# Reading a Binder Interface on a TetR Family Regulator

The target is a TetR family transcriptional regulator from Actinomycetes, possibly a single domain of it. Proteins of this family typically bind DNA and control transcription.

Target sequence: MRILDAALEIAATEGTRRVNHRSVASQAGVPLGSVTYYFPTADRLVVEMFRHLSTTRVVPMADLSEPMTRSQLVDRITSIVVGESRVSSFYQTLSYEMVVYGYSHPDVAALASEWHDRWRAALAVNMSPDSARTVVALIDGWLLQDGVEKVPLTVEVVRSQVEAVLVGLEGPAPDDKS

The site combines a nonpolar patch (Leu8, Ala12, Val87, Phe90, Tyr91, Leu94) with acidic residues (Glu9, Glu14, Glu84, Asp146) and two arginines, Arg57 and Arg86. The binder is a 77-residue minibinder whose helices 2 and 5 supply most of the contacts.

Starting binder sequence: LREKVLKAFEEMNDPAFALIVMMKKTGISRKEFLKHADSPEEAKKFLLRKLKENGATEKQKLELMQVFEVFIESLGQ

Folding the sequences together gives this model.
């Protein structure tokens, strides 16, 4: 617990590649031998750090899983990307680092897949499963790019594009056509 | 407030973790923050001053203040 929380803090602030036995021992205030005893390799330390992330540091998706109007849905998705419901940048960074690490680590791939499954399931309350898959990809793309770009996304742009995508995928909002 | 902040930082709950990470990314010392944690208003003034001194980007300022407000709210303040 203390060792893995220290690993997460290092990964969130300095990147996953900075997570090693020495840096984690220093951050956690424990002897180097304690870290090497529990996590014989740096690779094992990183794998268990991501498992700890996925089991104890859940990214909230509850706000998407309720029935809502098209306008409310557009607002909620926009808020996740650029608004008040946006998760902190460190959860965002760690989540995409976990995905990439999963390309070569099947147990981490399973954790990343479960995370995306939760996004898709939450969105599928208010759209088709295929549309949910597309919208998750859109959110991923925006959040991944925003993590490295200096010019922030704007609410105006994100909102208009989310609405346009939903119209294309699901048709015009039923209430708006009356 | 300071005692609640210390406990939250020790437990590393999600709001505390987010604040700690954003302070570190913007060059703000956790220990120095604690010296100004007698009230939410004093802590907020400290953070805003340090963000200006450290030349934080507008994006960093917005995110730090957002995680700070969530953190304070999580303490019942």
């Amino acid at each position: 617990m203390r060792i893995l929380d220290a690993a997460l803090e290092i990964a969130a602030t300095e990147g996953t590649r900075r997570v090693n036995h020495r840096s984690v021992a220093s951050q956690a205030g424990v002897p180097l031998g304690s870290v090497t005893y529990y996590f014989p390799t740096a690779d094992r330390l990183v794998v268990e750090m991501f498992r700890h992330l996925s089991t104890t540091r859940v990214v909230p998706m509850a706000d998407l899983s309720e029935p809502m109007t098209r306008s409310q849905l557009v607002d909620r998705i926009t808020s996740i990307v650029v608004g008040e419901s946006r998760v902190s940048s460190f959860y965002q960074t760690l989540s995409y680092e976990m995905v990439v690490y999963g390309y070569s680590h099947p147990d981490v791939a399973a954790l990343a897949s479960e995370w995306h499954d939760r996004w898709r399931a939450a969105l599928a309350v208010n759209m088709s499963p295929d549309s949910a898959r597309t919208v998750v990809a859109l959110i991923d793309g925006w959040l991944l790019q925003d993590g490295v770009e200096k010019v922030p996304l704007t609410v105006e742009v994100v909102r208009s594009q989310v609405e346009a995508v939903l119209v294309g995928l699901e048709g015009p909002a039923p209430d708006d056509k009356s | 407030l300071r005692e609640k902040v210390l406990k939250a930082f020790e437990e590393m709950n999600d709001p505390a973790f987010a604040l700690i990470v954003m302070m570190k990314k913007t060059g703000i010392s956790r220990k120095e923050f604690l010296k100004h944690a007698d009230s939410p208003e004093e802590a907020k003034k400290f953070l805003l001053r340090k963000l200006k001194e450290n030349g934080a980007t507008e994006k960093q300022k917005l995110e730090l203040m957002q995680v700070f407000e969530v953190f304070i709210e999580s303490l019942g303040q």

All structures and binding outcomes here are computed by a prediction model, not measured. Each variant is compared with the best design so far, which at first is the starting design.

## 1. Positions 12, 25 and 66

What's the predicted binding verdict on aspartate in place of Met12, glutamine in place of Lys25 and histidine in place of Gln66? Met12, in a loop, makes a backbone hydrogen bond to the target's Arg57. Lys25, on helix 2, rests on target Thr13, and Gln66, on helix 5, only grazes Gly83, Glu84 and Arg86.

Unfavorable: binding is predicted to be weaker, and the starting design stays the best. The model settles on no reliable placement for this variant, so there are no new contacts to explain the loss or to divide it among the three replacements.

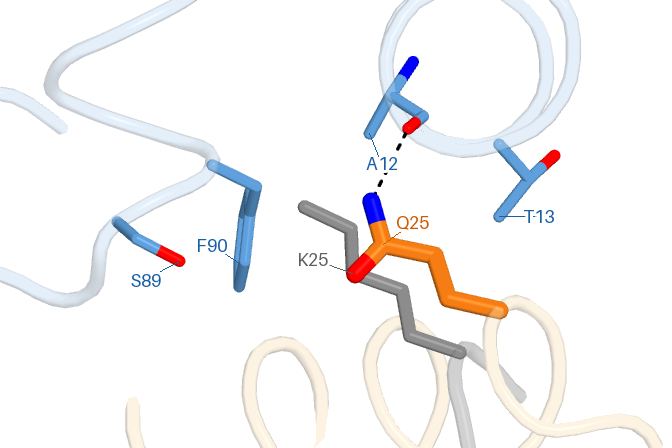
Close-up of glutamine in place of Lys25, with the old side chain gray, the new one orange and target residues Ala12, Thr13, Ser89 and Phe90 blue. Only one of the repeated predictions is pictured each time, with dashes for its possible hydrogen bonds; only those that persist from model to model count as bonds in the text.

## 2. Positions 63 and 66

If phenylalanine in place of Glu63 and leucine in place of Gln66 were the only differences from the best design so far, would predicted binding remain the same? Both positions are on helix 5. Glu63 hydrogen-bonds to target Ser89, through both its side chain and its backbone, while Gln66 makes only slight contact.

No, it would increase, and this variant becomes the best design so far. Phe63 now lies against Arg86, Val87 and Phe90, and Leu66 against Val87. Elsewhere, the binder's Phe17 gains Ala12 and Tyr91, and its Met22 gains Phe90. A likely reason is that nonpolar side chains suit this nonpolar patch better than polar ones, though the two replacements arrive together.

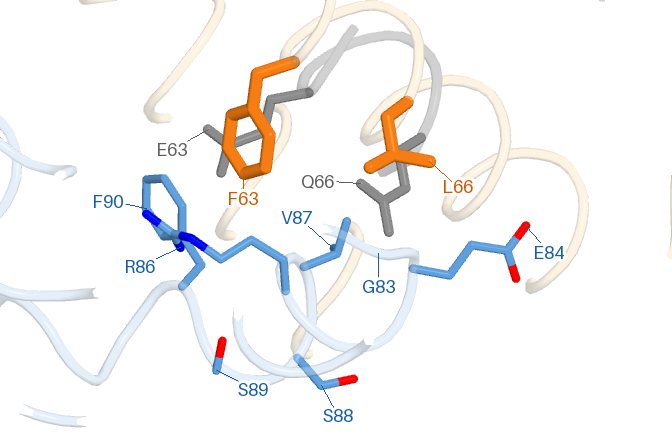
Close-up of phenylalanine in place of Glu63 and leucine in place of Gln66, near target residues Gly83, Glu84, Arg86, Val87, Ser88, Ser89 and Phe90.

## 3. Positions 14 and 63

State whether methionine in place of Asp14 and tyrosine in place of Phe63 are favourable or unfavourable for predicted binding. Asp14, on helix 2, forms a salt bridge with target Arg57 and touches Tyr91. Phe63 covers Arg86, Val87 and Phe90.

Unfavourable; the variant is set aside. Met14 still touches Arg57 and Tyr91 but has no charge to pair. Tyr63 hydrogen-bonds to Arg86 and Asp146 and reaches Pro152, as does the binder's Leu62, but it leaves Val87 and Phe90. Phe17 also loses Phe90. Perhaps the new hydrogen bonds don't repay the lost charge pair and nonpolar contact.

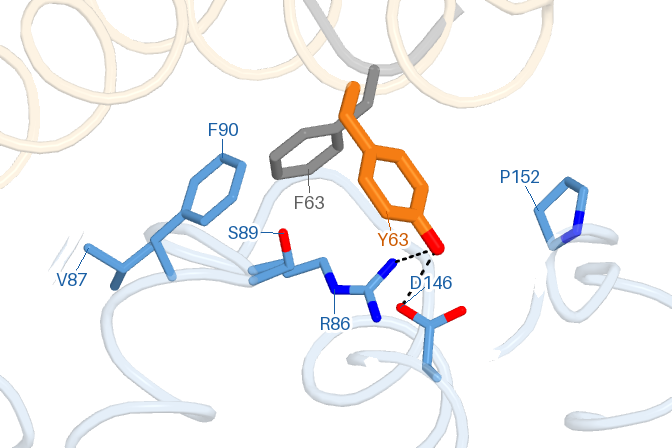
Close-up of tyrosine in place of Phe63, near target residues Arg86, Val87, Ser89, Phe90, Asp146 and Pro152.

## 4. Positions 14 and 30

If we swap in the variant with threonine in place of Asp14 and lysine in place of Arg30, is the binder predicted to hold onto the target any differently? Asp14 again pairs with Arg57 and touches Tyr91. Arg30, on helix 3, forms a salt bridge with target Glu9.

Not really; it looks the same as before, and the best design so far is kept. Thr14 touches Ser88 and Tyr91, while Lys30 merely skims Gln27. Both salt bridges disappear at no predicted cost, which the contacts alone don't explain.

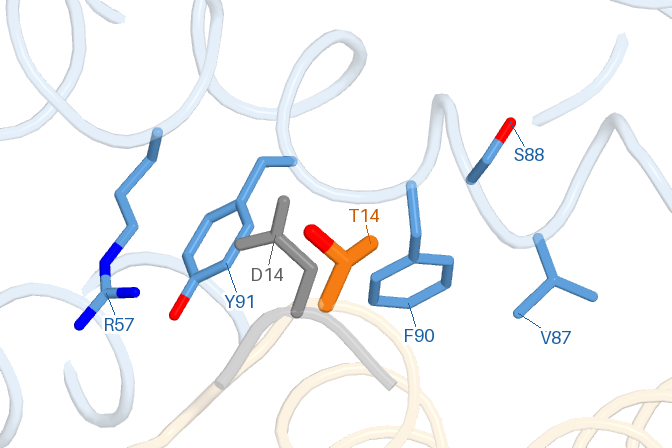
Close-up of threonine in place of Asp14, near target residues Arg57, Val87, Ser88, Phe90 and Tyr91.

## 5. Positions 17 and 59

What's the predicted binding verdict on valine in place of Phe17 and arginine in place of Lys59? Phe17, on helix 2, touches Leu8, Glu9, Ala12, Phe90 and Tyr91. Lys59, on helix 5, has a salt bridge with Asp146, side-chain hydrogen bonds to the backbone of Asp146 and Glu149, and contact with Lys150 and Pro152.

Unfavorable: binding is predicted to be much weaker, so the variant is dropped. No dependable pose emerges. Valine is smaller than phenylalanine and probably fills the nonpolar patch poorly, but the arginine's share can't be separated out.

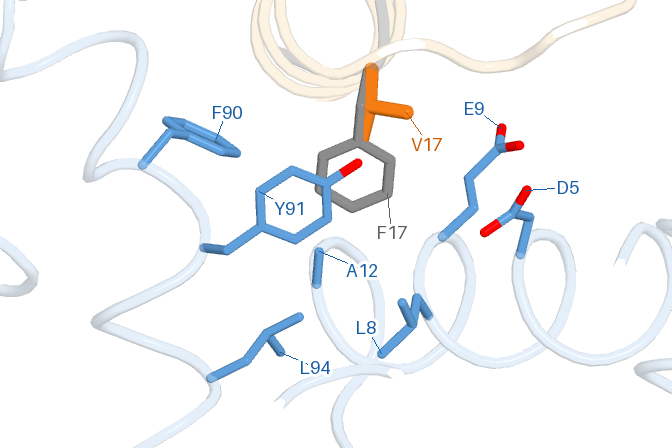
Close-up of valine in place of Phe17, laid onto the earlier design's pose, near target residues Asp5, Leu8, Glu9, Ala12, Phe90, Tyr91 and Leu94.

## 6. Positions 24 and 69

If arginine in place of Lys24 and lysine in place of Glu69 were the only differences from the best design so far, would predicted binding remain the same? Lys24, on helix 2, forms a salt bridge with Glu9 and rests on Thr13. Glu69, on helix 5, has no consistent contact with the target.

No, it would increase by a large margin, and this variant becomes the best design so far. Arg24 pairs with both Glu9 and Glu14, keeps Thr13 and hydrogen-bonds to Gln27. Lys69 pairs with Glu84. Asp14 gains Ser89 and Phe17 gains Leu94, though Met22 loses Phe90. Positive charge facing acidic target residues is the likely theme, with the credit shared.

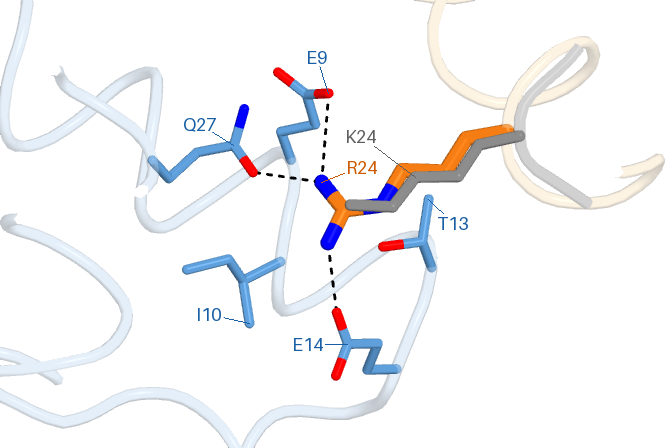
Close-up of arginine in place of Lys24, near target residues Glu9, Ile10, Thr13, Glu14 and Gln27.

## 7. Positions 11, 12 and 67

State whether glycine in place of Glu11, leucine in place of Met12 and isoleucine in place of Val67 are favourable or unfavourable for predicted binding. Glu11, on helix 1, has a backbone hydrogen bond to Arg57, and Met12 has backbone hydrogen bonds to Arg57 and Tyr91. Val67, on helix 5, touches Val87.

Favourable, and the variant becomes the best design so far. The backbone hydrogen bonds all persist, Leu12 adds contact with Asp5, and Ile67 stays on Val87, which Phe63 no longer touches. Such small shifts don't clearly account for the gain, or show which replacement matters.

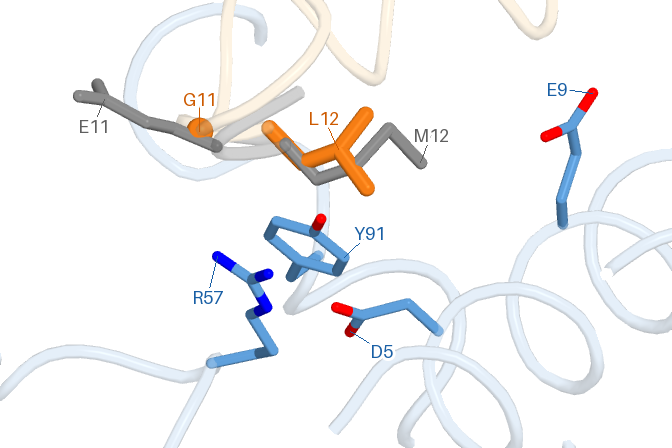
Close-up of leucine in place of Met12 and glycine in place of Glu11, near target residues Asp5, Glu9, Arg57 and Tyr91.

## 8. Positions 17, 66 and 73

If we swap in the variant with leucine in place of Phe17, methionine in place of Leu66 and leucine in place of Glu73, is the binder predicted to hold onto the target any differently? Phe17 now spans Leu8, Glu9, Ala12, Phe90, Tyr91 and Leu94. Leu66 touches Gly83 and Val87, and Glu73, on helix 5, sits near the like-charged Glu84.

Yes, it loses hold badly, and the variant is not kept. Its pose is unreliable, so no new contacts can be read. Leucine is nonpolar but lacks phenylalanine's aromatic ring, which may matter beside Phe90 and Tyr91; the other two replacements could also contribute.

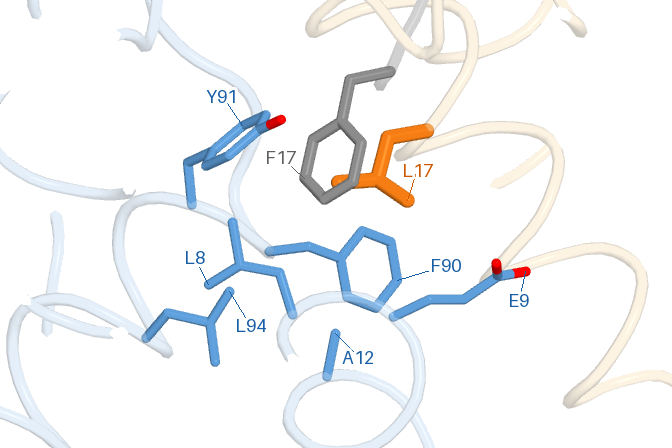
Close-up of leucine in place of Phe17, near target residues Leu8, Glu9, Ala12, Phe90, Tyr91 and Leu94.

## 9. Positions 25 and 69

What's the predicted binding verdict on tyrosine in place of Lys25 and arginine in place of Lys69? Lys25's side chain hydrogen-bonds to the backbone of Ala12 and rests on Thr13. Lys69 has its salt bridge with Glu84.

Unfavorable: much weaker binding is predicted, and the best design so far stands. The model can't place the variant with confidence. Arginine keeps the positive charge at 69, whereas tyrosine at 25 swaps a charged chain for a bulky aromatic one, so the tyrosine is the likelier problem, though this isn't isolated.

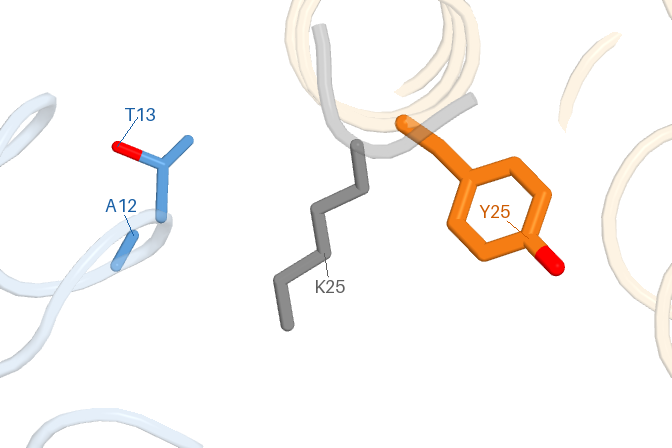
Close-up of tyrosine in place of Lys25, laid onto the earlier design's pose, near target residues Ala12 and Thr13.

## 10. Positions 12, 20 and 70

If phenylalanine in place of Leu12, glutamine in place of Ile20 and arginine in place of Val70 were the only differences from the best design so far, would predicted binding remain the same? Leu12 touches Asp5 and keeps its backbone bonds to Arg57 and Tyr91. Ile20, on helix 2, touches Glu9, and Val70, on helix 5, touches Glu84 and Val87.

No, it would decrease sharply, so nothing is carried forward. Without a trustworthy pose, the cause stays open. Arginine's charge should suit Glu84, but any such benefit is evidently not enough to rescue the combination.

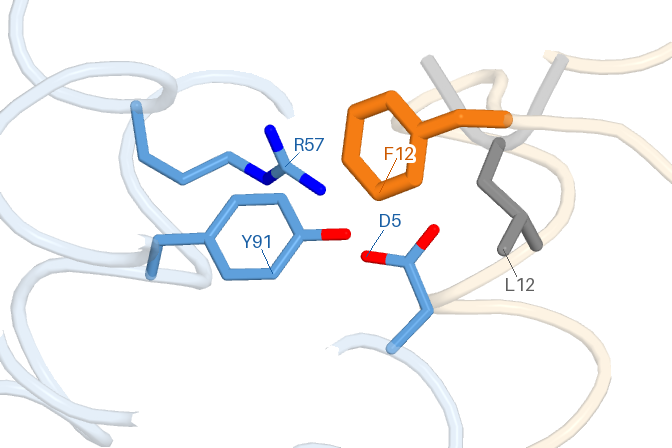
Close-up of phenylalanine in place of Leu12, near target residues Asp5, Arg57 and Tyr91.

## 11. Positions 11 and 14

State whether histidine in place of Gly11 and glutamate in place of Asp14 are favourable or unfavourable for predicted binding. Gly11 has a backbone hydrogen bond to Arg57. Asp14 now touches Ser88, Ser89 and Tyr91, and its side chain hydrogen-bonds to the backbone of Phe90 and Tyr91.

Strongly unfavourable, and the variant is rejected. His11 makes no lasting contact, Glu14 keeps only Tyr91, and Phe17 loses Leu94. Glutamate has aspartate's charge but a longer side chain, so length may matter at 14, alongside whatever histidine costs.

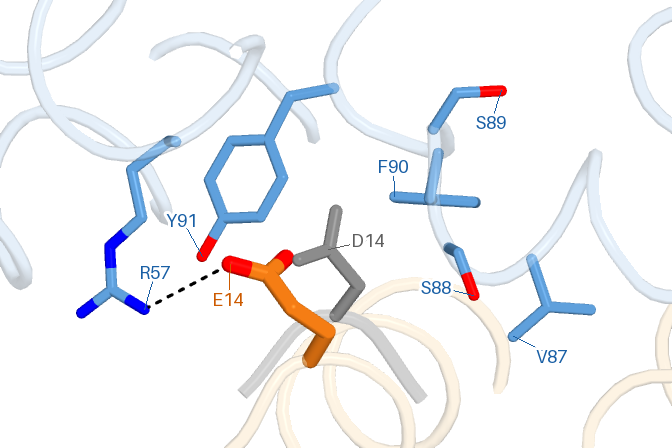
Close-up of glutamate in place of Asp14, near target residues Arg57, Val87, Ser88, Ser89, Phe90 and Tyr91.

## 12. Positions 17, 18 and 24

If we swap in the variant with isoleucine in place of Phe17, phenylalanine in place of Ala18 and glutamine in place of Arg24, is the binder predicted to hold onto the target any differently? Phe17 has its six nonpolar-patch and neighbouring contacts, Ala18 touches Phe90, and Arg24 pairs with Glu9 and Glu14 while also contacting Thr13 and Gln27.

Yes, it loses much of its hold, and the best design so far remains. Again no firm pose appears. The variant gives up an aromatic ring at 17 and a positive charge at 24 and adds bulk at 18; any of these could plausibly hurt.

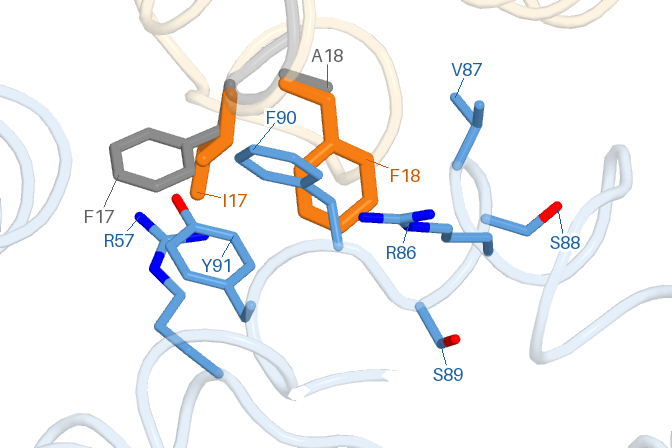
Close-up of isoleucine in place of Phe17 and phenylalanine in place of Ala18, laid onto the earlier design's pose, near target residues Arg57, Arg86, Val87, Ser88, Ser89, Phe90 and Tyr91.

## 13. Positions 24 and 70

What's the predicted binding verdict on serine in place of Arg24 and lysine in place of Val70? Arg24 holds Glu9, Glu14, Thr13 and Gln27, and Val70 touches Glu84 and Val87.

Unfavorable: much weaker binding is predicted, and the variant goes no further. Ser24 barely reaches Thr13. Lys70 keeps both of valine's contacts and adds a salt bridge with Glu84. Asp14 pairs with Arg57 but loses Ser88, Met22 gains Phe90, and the backbone bonds from Gly11 to Arg57 and from Leu12 to Tyr91 vanish. Small, uncharged serine can't replace arginine's charge pairs, which probably outweighs the gain at 70.

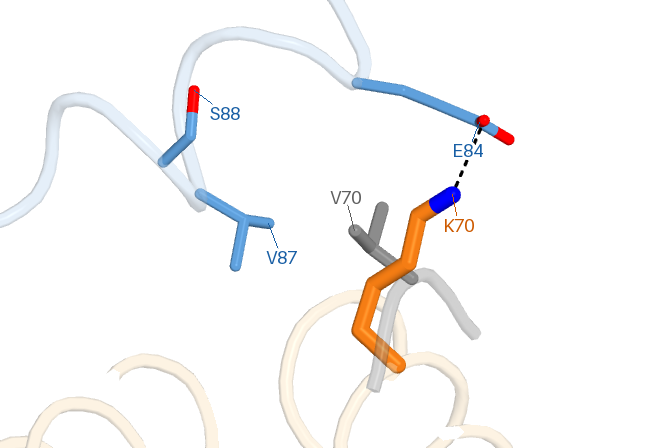
Close-up of lysine in place of Val70, near target residues Glu84, Val87 and Ser88.

## 14. Positions 12, 24 and 30

If asparagine in place of Leu12, lysine in place of Arg24 and methionine in place of Arg30 were the only differences from the best design so far, would predicted binding remain the same? Leu12 touches Asp5 and has backbone bonds to Arg57 and Tyr91, Arg24 pairs with Glu9 and Glu14, and Arg30 pairs with Glu9.

No, it would decrease greatly, and the variant is discarded. The pose is too uncertain to yield contacts. Methionine removes a positive charge facing Glu9, a plausible part of the loss, but the three effects can't be separated.

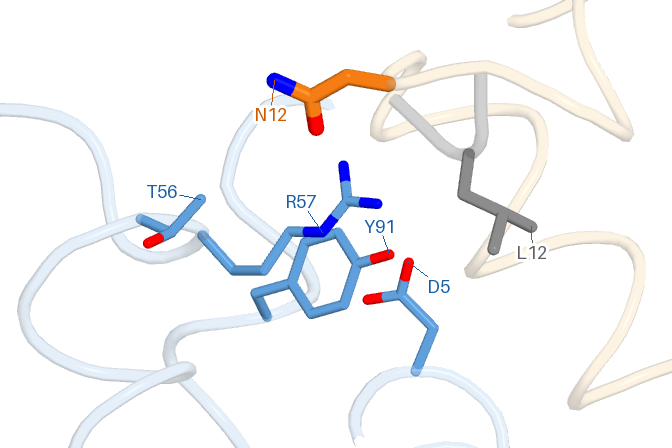
Close-up of asparagine in place of Leu12, laid onto the earlier design's pose, near target residues Asp5, Thr56, Arg57 and Tyr91.

## 15. Positions 21, 24 and 63

State whether isoleucine in place of Val21, tyrosine in place of Arg24 and tryptophan in place of Phe63 are favourable or unfavourable for predicted binding. Val21, on helix 2, touches Ala12, Thr13 and Phe90. Arg24 has its acidic partners, and Phe63 rests on Arg86 and Phe90.

Strongly unfavourable, so the best design so far is unchanged. Ile21 loses Thr13, Tyr24 keeps only Thr13, and Trp63 moves to Val82, Arg86 and Val87, leaving Phe90. Asp14 pairs with Arg57 but loses Ser89, and Met22 gains Phe90. The backbone bonds from Gly11 to Arg57 and Leu12 to Tyr91 are lost. Uncharged tyrosine can't pair with Glu9 and Glu14, a likely contributor.

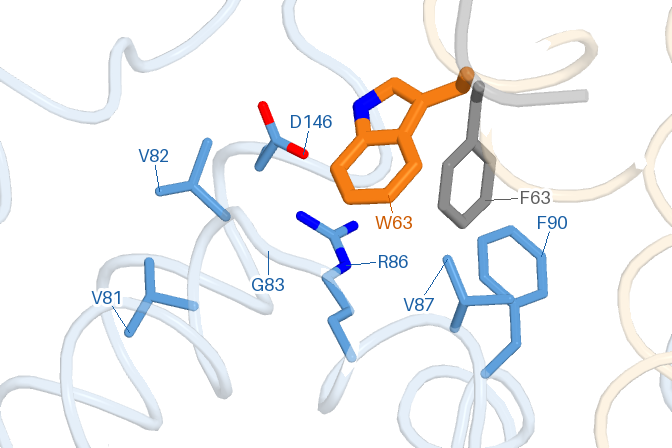
Close-up of tryptophan in place of Phe63, near target residues Val81, Val82, Gly83, Arg86, Val87, Phe90 and Asp146.

## What this target wants from a binder

The best design overall is the variant from the seventh trial, with Gly11, Leu12, Arg24, Phe63, Leu66, Ile67 and Lys69. Its binding is predicted to be far stronger than the starting design's.

Final binder sequence: LREKVLKAFEGLNDPAFALIVMMRKTGISRKEFLKHADSPEEAKKFLLRKLKENGATEKQKLFLMLIFKVFIESLGQ

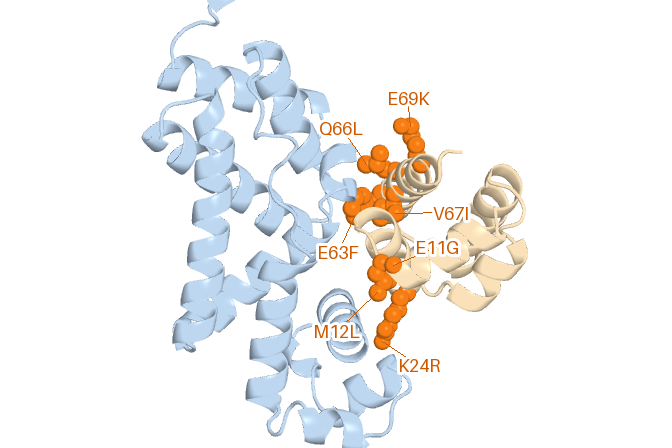
The whole final complex, target pale blue and binder pale orange, with the side chains that differ from the start as orange spheres.

The predictions favor a large aromatic side chain at position 17, set among Leu8, Ala12, Phe90, Tyr91 and Leu94. Valine, leucine and isoleucine there all accompany large losses, always with other replacements. On helix 5, phenylalanine at 63 and leucine at 66 suit the nonpolar surface around Val87 and Phe90; the variants with tyrosine or tryptophan at 63 fare worse.

Position 24 favors arginine, facing Glu9 and Glu14. Lysine serves in earlier designs, but every variant that replaces Arg24 is predicted to be far weaker. Lysine at 69 offers a similar match to Glu84, and Lys59 to Asp146.

Position 14 is subtler. Aspartate is kept throughout, threonine looks neutral in an earlier design, and the variants with methionine or glutamate do worse. Near Arg57, the backbone bonds from Gly11 and Leu12 seem worth preserving.

What to avoid, then, is shrinking Phe17, removing the positive charge at 24, or assuming that one new salt bridge will offset losses elsewhere. Since every variant combines replacements, these remain leanings for single positions, not proof.